The binder covered a largely hydrophobic patch on a nucleotidyl transferase domain-containing protein from Pseudomonadota. On this surface, leucine-rich helical and loop segments from the start of the target chain lay beside a helix from near its end, which carried both nonpolar and charged side chains.

Target sequence: MKAMILAAGRGERMRPLTDLLPKPLLAVGGKPLIVHHIEKLKVAGVTELVINHAWLGHKLVESLGDGSALGVTIHWSAEESALETAGGIVQALPLLGSEPFLVINGDTWLDLDYRTLVSQPLGDDLAHLWLVPNPPQHPSGDFALQGGRVMDTPAFTFSGVGLYDPAAFAGLAGGARKLAPLLRDWMAQGRVGGSLLAGEWRDIGTVDRLRELDDQLQARTH

Starting binder, a helical minibinder of 63 residues: MSEEEEFRFFARQFLLAYGKGMSEEEIIEKLLEILEAMGIEDPESFYELVKEIAREFARKRKQ

Predicted structure:
């Protein structure tokens, strides 16, 4: 199984910090957000990674290299501009291959055993989504979960963690493309499974949230 | 958060990401750029702090 880490976002809400640093390199507990994901994926046995980049992408590549220092292999997907999530996946399909793959947002933090993600069967579904309780900044949510099916009705928040069949993206034109409309189409076909994420999840969308998590992680090391 | 607390946080983020290969002088130059980007009201009041942070990071890196 390969995993893709989404790292092409601009980080507009975290300026001026993200004018100098790509958001996935921002650190909590002394470690970049993206490195937390890489290490946990490695422990789960996922060592072939695809990472996209756009804003300050050369800084990501300089920092992480080919992934060998972290005990993984990184295949970089350079975007001339941010293509949105589905556009980035479509562009990366040659690197992702023909087997189901995991996608994780590089600007999140997860505290769970990633083996629980890797072990999820896809079956005939086009996608499997991990949902979370709604955080204060997103009180309505994105999707409902009913009998293991994801429904296009606001109830839970999509964590950005998903398992996808490459065939779901086959034949899609390149360019900017949002993921949510595709997910809603697949939900209408009954082909999107889902689970509640069995652990802590943080959307790192502001400096205050970054600092809060960093403080909490430093306190845990005592 | 005070301007000093915010600057220290941004400086730490920058140095964790990029500082490993920089000389102390290069770090000072970049931390001054961070002050400018933050729009600090009195940037000259931070010059000794900038030097202190740069010196401390360079020292710890040698461990």
């Amino acid at each position: 199984m390969k995993a893709m880490i989404l790292a092409a976002g601009r980080g507009e809400r975290m300026r001026p910090l993200t004018d100098l640093l790509p958001k996935p390199l921002l650190a909590v507990g002394g470690k970049p957000l993206i490195v937390h994901h890489i290490e946990k994926l490695k422990v789960a046995g996922v060592t072939e990674l695809v990472i996209n980049h756009a804003w300050l992408g050369h800084k990501l590549v300089e920092s992480l290299g080919d992934g060998s220092a972290l005990g993984v292999t990184i295949h970089w997907s350079a975007e001339e501009s941010a293509l949105e999530t589905a556009g980035g996946i479509v562009q990366a399909l040659p690197l992702l291959g023909s087997e189901p793959f995991l996608v994780i947002n590089g600007d999140t933090w997860l505290d769970l055993d990633y083996r629980t993600l890797v072990s999820q069967p896809l079956g005939d579904d086009l996608a499997h989504l991990w949902l979370v309780p709604n955080p204060p900044q997103h009180p309505s949510g994105d999707f409902a979960l009913q009998g293991g099916r994801v429904m296009d009705t606001p109830a839970f928040t999509f964590s950005g963690v998903g398992l996808y069949d490459p065939a779901a993206f086959a034949g899609l034109a390149g360019g900017a493309r949002k993921l949510a409309p595709l997910l809603r189409d697949w939900m209408a076909q009954g082909r999107v499974g889902g689970s509640l994420l069995a652990g802590e999840w943080r959307d790192i969308g502001t400096v205050d949230r970054l600092r809060e998590l960093d403080d909490q992680l430093q306190a845990r090391t005592h | 958060m005070s301007e000093e607390e915010e600057f220290r946080f941004f400086a730490r983020q920058f140095l964790l990401a990029y500082g490993k290969g920089m000389s102390e002088e290069e770090i000072i130059e970049k931390l001054l750029e961070i002050l400018e980007a933050m729009g600090i009201e009195d940037p000259e009041s931070f010059y000794e702090l900038v030097k202190e942070i740069a010196r401390e990071f360079a020292r710890k890196r040698k461990q």

The binder's first helix supplied most of the starting interface through F9, F10, R12, Q13 and Y18, joined by I34 and M38 in the second helix and M1 at the chain's tip. All structures and all gains or losses in binding were computed, and none was checked by experiment. Each trial was built on, and compared with, the best design so far, called the template.

## Trial 1: F10V and Y18T

Two aromatic residues in the binder's first helix were made smaller. F10 had rested against target P16, L17 and V207, while Y18 had touched target L21 and K59 and hydrogen-bonded to the backbone of L20. Predicted binding was weaker, and the pair was dropped. The variant could not be placed reliably on the target. Lost hydrophobic surface was a plausible cause, though neither mutation was isolated.

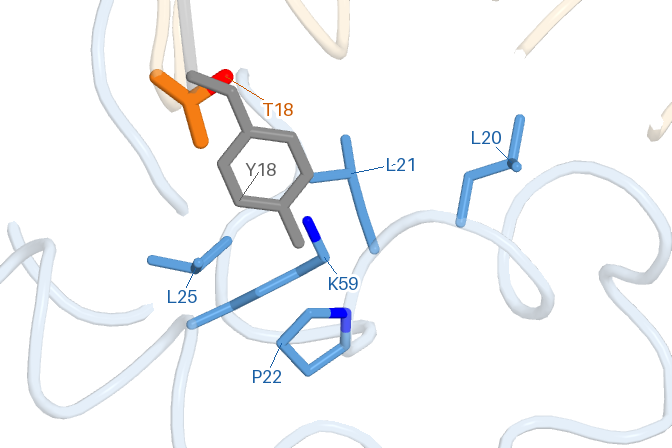
Y18T is shown with the old side chain in gray, the new one in orange, and target L20, L21, P22, L25 and K59 in blue. Only one of the repeated predictions is pictured each time, with dashes for its possible hydrogen bonds; the description keeps to bonds found in a majority of the models.

## Trial 2: Y18L

Binder Y18, with its contacts to target L20, L21 and K59, became leucine. The mutation was predicted to be neutral and was not kept. Leucine still met L21 and K59 but lacked the hydrogen bond, and binder F14 gained contact with target L21. Nonpolar packing apparently could stand in for the tyrosine hydroxyl.

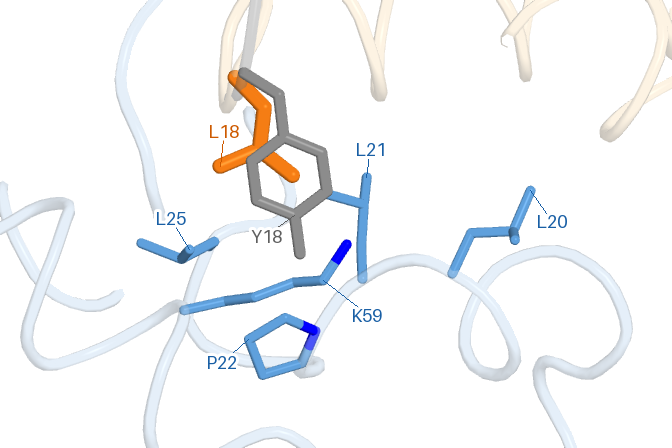
Y18L is shown beside target L20, L21, P22, L25 and K59.

## Trial 3: E24R

This mutation reversed the charge of binder E24, a second-helix residue with no lasting contact with the target. Predicted binding was about the same, so the template stood. Arginine found no partner either, which probably explained the indifference to charge.

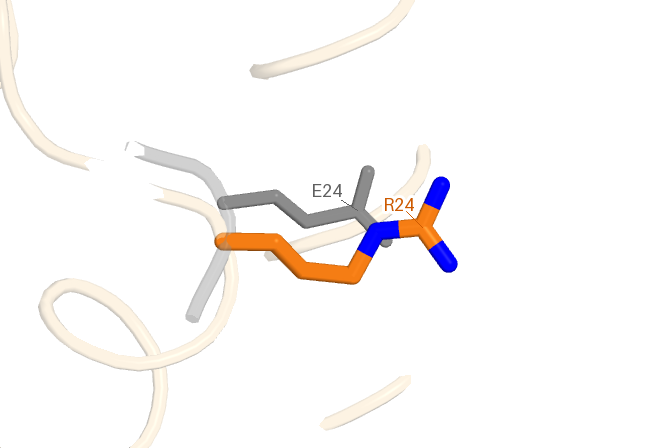
E24R is shown, with no target residue near enough to draw.

## Trial 4: F10Q and Y18R

Polar side chains replaced binder F10, which had lain on target P16, L17 and V207, and Y18, which had met L20, L21 and K59. The pair was predicted to be deleterious and was discarded. No dependable bound structure emerged. Burying an amide or a charge against leucines means shedding water for little return, and either mutation may have paid that cost.

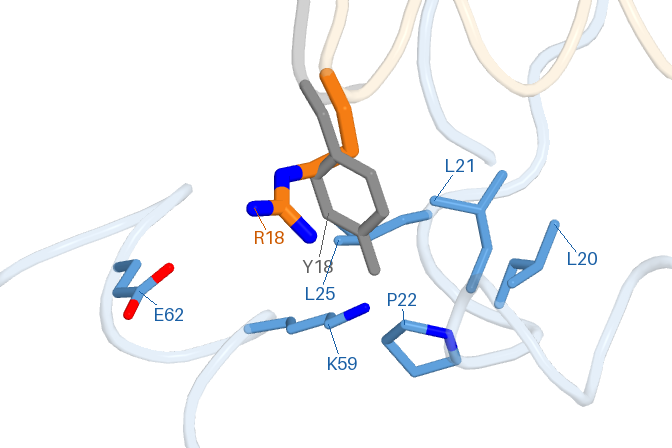
Y18R is shown with target L20, L21, P22, L25, K59 and E62.

## Trial 5: Y18L and A37L

Leucine replaced both binder Y18, the partner of target L20, L21 and K59, and A37, which had only grazed target P16 from the second helix. Predicted binding was essentially unchanged, and neither was retained. L18 touched target L21 and K59, L37 reached target L20, and binder F14 and A17 both met target L21. Added contacts alone therefore did not guarantee a predicted gain.

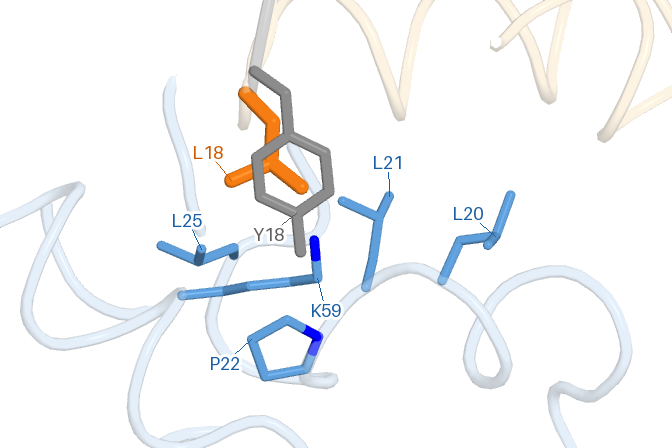
Y18L is shown among target L20, L21, P22, L25 and K59.

## Trial 6: L16I and Y18L

Binder L16, in the first helix, had just brushed target A27. It became isoleucine, while Y18, next to target L20, L21 and K59, again became leucine. Predicted binding was stronger, and both mutations entered the template.

I16 settled against target loop residues A27, G30 and P32, and L18 reached E62 and S63 as well as L21 and K59. Between them, binder A17 now touched target L25 and hydrogen-bonded through its backbone to S63. Since Y18L alone had been neutral, L16I probably made the difference, by itself or together with L18. Isoleucine branches closer to the backbone, a shape that may have seated the helix better against the loop.

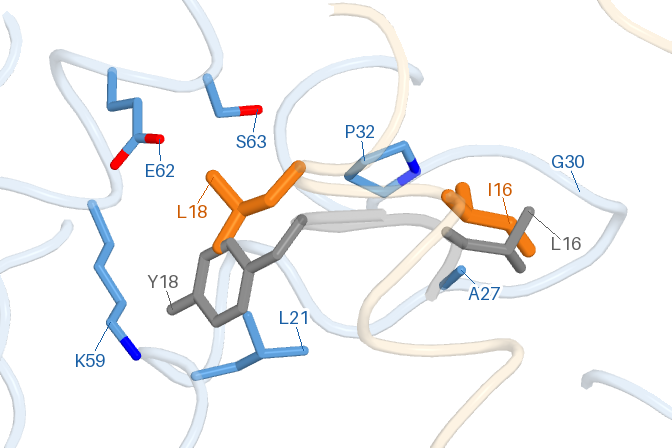
L16I and Y18L are shown with target L21, A27, G30, P32, K59, E62 and S63.

## Trial 7: F10H

Histidine replaced binder F10, which in this template lay against target P16 and L17. The mutation was predicted to be deleterious, so phenylalanine stayed. The complex was too uncertain for its contacts to be read. A smaller, more polar ring presumably made a poor partner for proline and leucine, consistent with the earlier pairs that had removed F10.

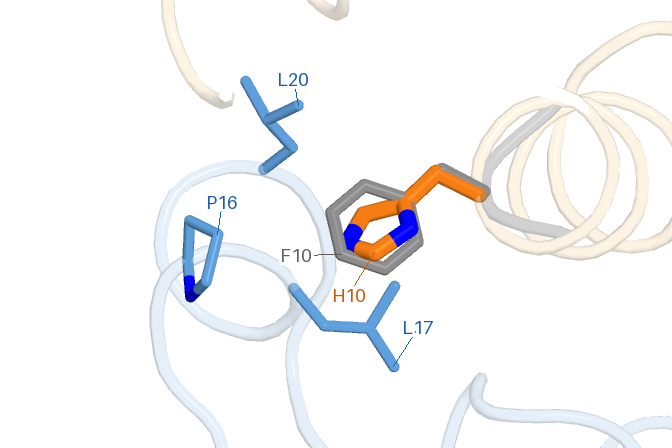
F10H is shown beside target P16, L17 and L20.

## Trial 8: K30A

Binder K30, a second-helix residue that had not consistently touched the target, was trimmed to alanine. This was predicted to be beneficial, and A30 was carried forward. Alanine was also out of contact, so the interface did not explain the gain. Its preference for helices may have steadied the binder's fold.

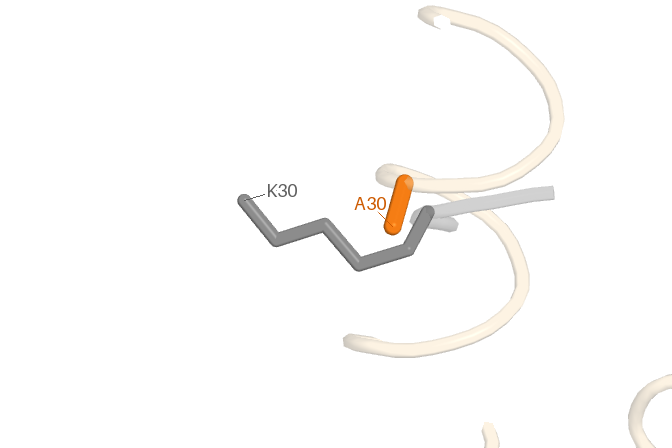
K30A is shown, with the target too distant to be drawn.

## Trial 9: S45G

Glycine replaced binder S45, which sat off the interface in the third helix. Predicted binding held level, and serine remained. G45 likewise engaged nothing on the target, and any added flexibility seemed tolerated.

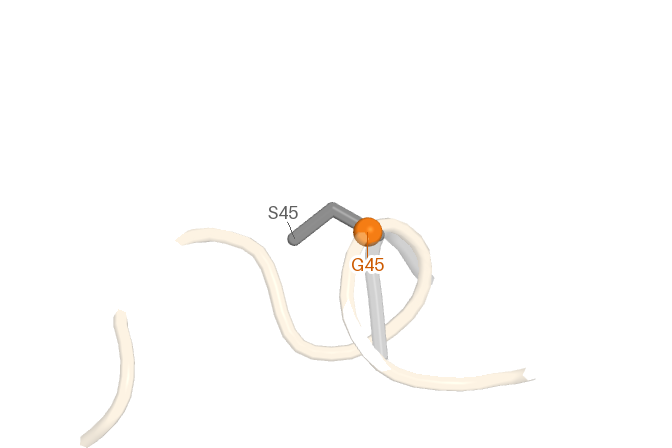
S45G is shown without target residues, as none lay close enough.

## Trial 10: E6M and G21N

Binder E6, in the first helix, became methionine, and G21, in the following loop, became asparagine. Neither had held a stable contact with the target. Predicted binding was weaker, and the template was kept. M6 only skimmed target V207 and N21 stayed clear, leaving the loss unexplained by contacts. The loop may have needed glycine's backbone freedom, but the two effects could not be separated.

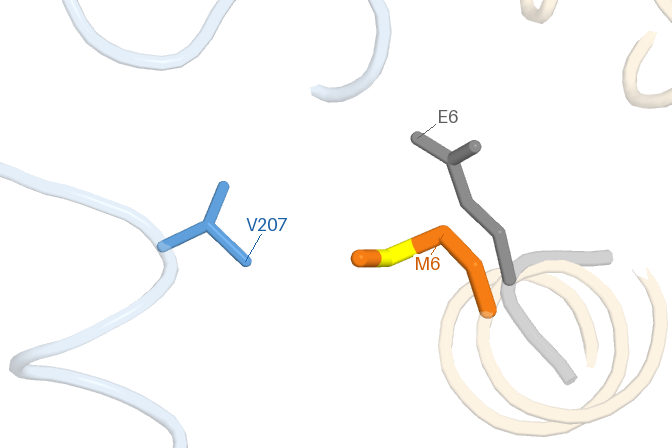
E6M is shown near target V207.

## Trial 11: F9Q and A17L

Binder F9 had leaned on target L210 and R211, and A17 had touched target L25 while its backbone bonded to S63. With glutamine and leucine in their places, predicted binding was much weaker, and both were rejected. No trustworthy placement was found. Glutamine may have given up hydrophobic packing, leucine may have crowded a close approach of the backbone, or both.

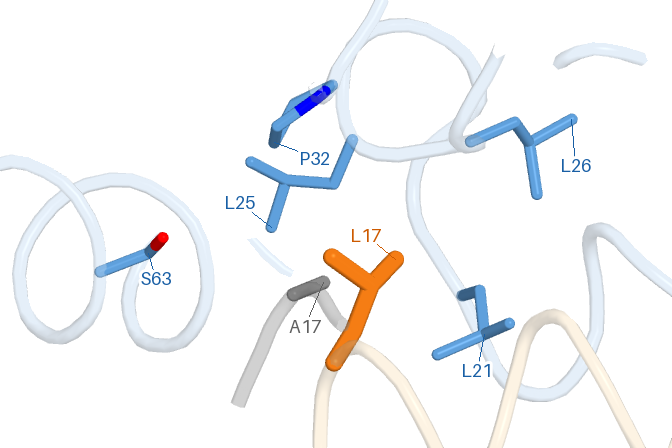
A17L is shown with target L21, L25, L26, P32 and S63.

## Trial 12: I16V

Binder I16, by now in contact with target A27, G30, K31 and P32, was shortened by one carbon to valine. The change was predicted to be deleterious, and isoleucine stayed. V16 reached only A27. Both residues branch near the backbone, so that feature apparently had to come with enough length to span the loop.

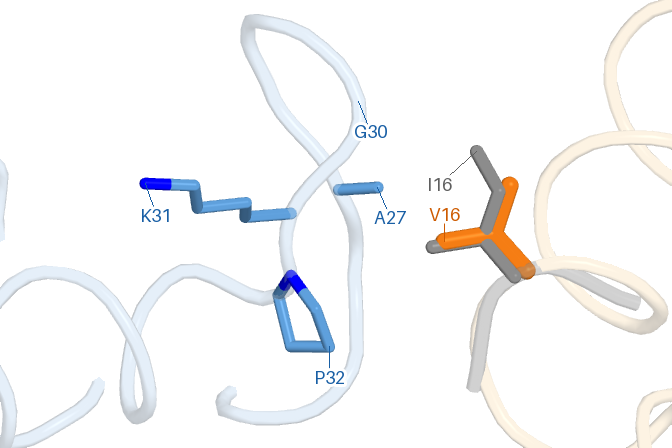
I16V is shown against target A27, G30, K31 and P32.

## Trial 13: F10I and I16Y

Isoleucine replaced binder F10, the partner of target P16 and L17, and tyrosine replaced I16, which had covered target A27, G30, K31 and P32. The combination was predicted to be strongly deleterious and was set aside. Its bound arrangement was uncertain. Tyrosine may have been too bulky for the loop and isoleucine a poor substitute for a flat ring, but neither was tested alone.

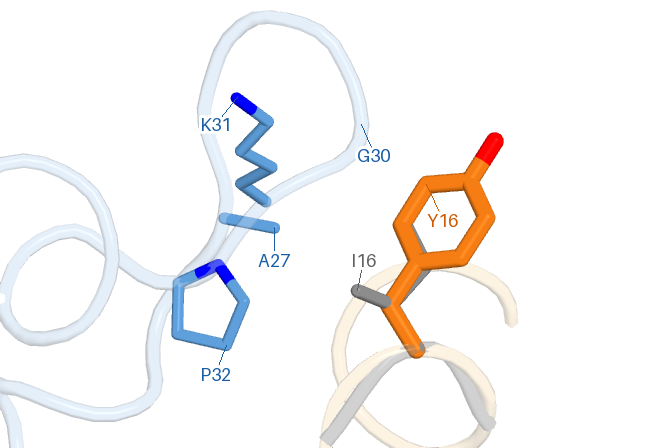
I16Y is shown with target A27, G30, K31 and P32.

## Trial 14: A37L and A58L

Two binder alanines became leucine: A37, which now touched target L20, and A58, away from the interface in the third helix. Predicted binding was stronger, and the template took both. L37 contacted target D19 and L20, whereas L58 remained apart. Binder F14 shifted from target L21 to L20, and binder A17 picked up L21.

Wider coverage by L37 may have helped, as may an effect of L58 within the binder. A37L had been part of a neutral pair on an earlier template, so it could not be given the credit alone.

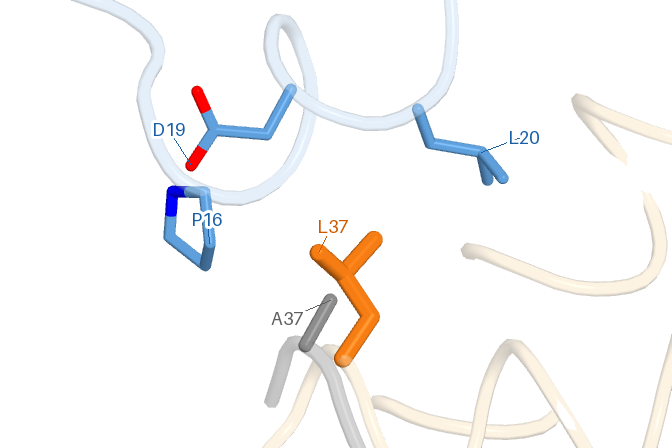
A37L is shown beside target P16, D19 and L20.

## Trial 15: R12K

Binder R12, in the first helix, had formed a salt bridge with target D214. Changing it to lysine was predicted to be neutral, and arginine was retained. K12 made the same bridge, suggesting that either positive side chain could serve.

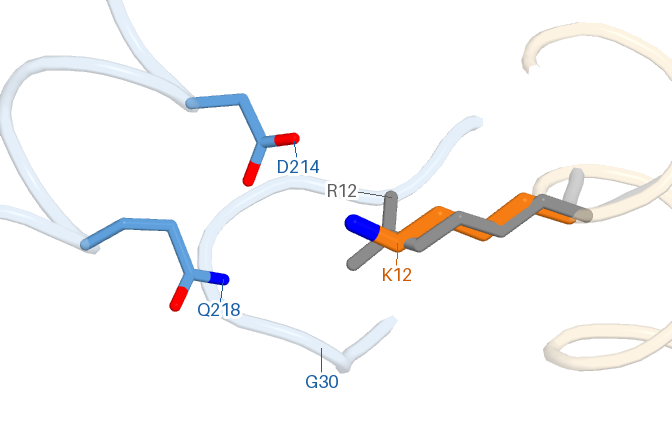
R12K is shown with target G30, D214 and Q218.

## Trial 16: M38L and Y47R

Binder M38 in the second helix became leucine, and Y47 in the third became arginine. Neither had a persistent target contact in this template. The pair was predicted to be beneficial and was carried forward. L38 made only glancing contact with target P16, and R47 stayed off the interface. So small a difference hardly explained the gain, which could have come from either mutation.

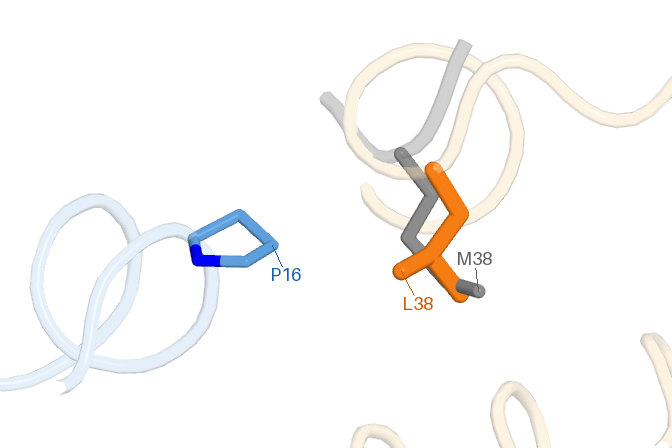
M38L is shown near target P16.

## Trial 17: S2T and F57Y

Conservative mutations were made at binder S2, in the opening loop, and F57, in the third helix, neither of which had engaged the target. Predicted binding was about the same, and they were not adopted. The new side chains also lay outside the interface, the likely reason they mattered little.

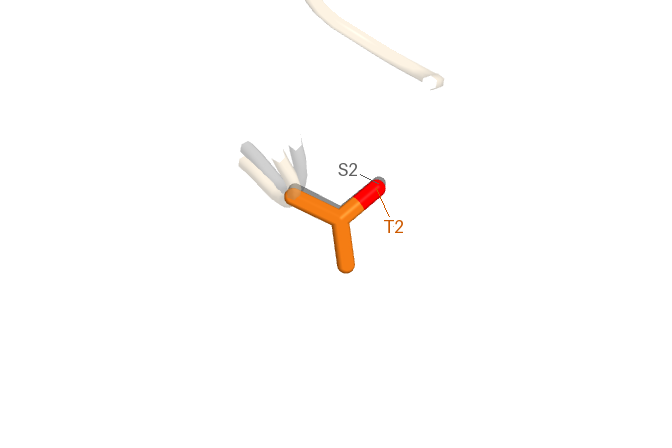
S2T is shown, with no target residue within drawing range.

## The resulting design

The best design came from trial 16 and carried L16I, Y18L, K30A, A37L, M38L, Y47R and A58L. Its predicted binding was much stronger than that of the starting binder, and its interface was modelled with confidence.

Final binder sequence: MSEEEEFRFFARQFLIALGKGMSEEEIIEALLEILELLGIEDPESFRELVKEIAREFLRKRKQ

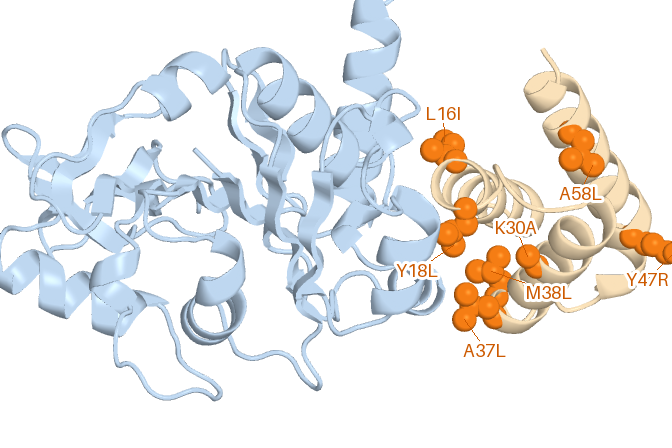
The whole final complex is shown with the target in pale blue, the binder in pale orange, and side chains that differ from the start as orange spheres.

The predictions favored a mostly hydrophobic first helix fitted closely to the target. At binder position 10 they preferred phenylalanine, over target P16, L17 and L20. At position 16 they preferred isoleucine, against target A27, G30, K31 and P32. Binder F9 lay on target L17, V207 and R211, and the small A17 sat by target L21 and L25 with its backbone bonded to S63. Both seemed worth keeping, although they were only changed together. Position 18 accepted leucine or tyrosine, and position 12 accepted arginine or lysine opposite target D214.

Binder Q13 hydrogen-bonded to the backbone of target A27, and binder F14, I34 and L37 gathered around target L20, though of these only position 37 was varied. The predictions argued against a smaller or more polar residue at position 10 and a shorter one at 16. Less certainly, because the evidence came from paired mutations, they also disfavored polar replacements for F9, threonine or arginine at 18, and added bulk at 16 or 17.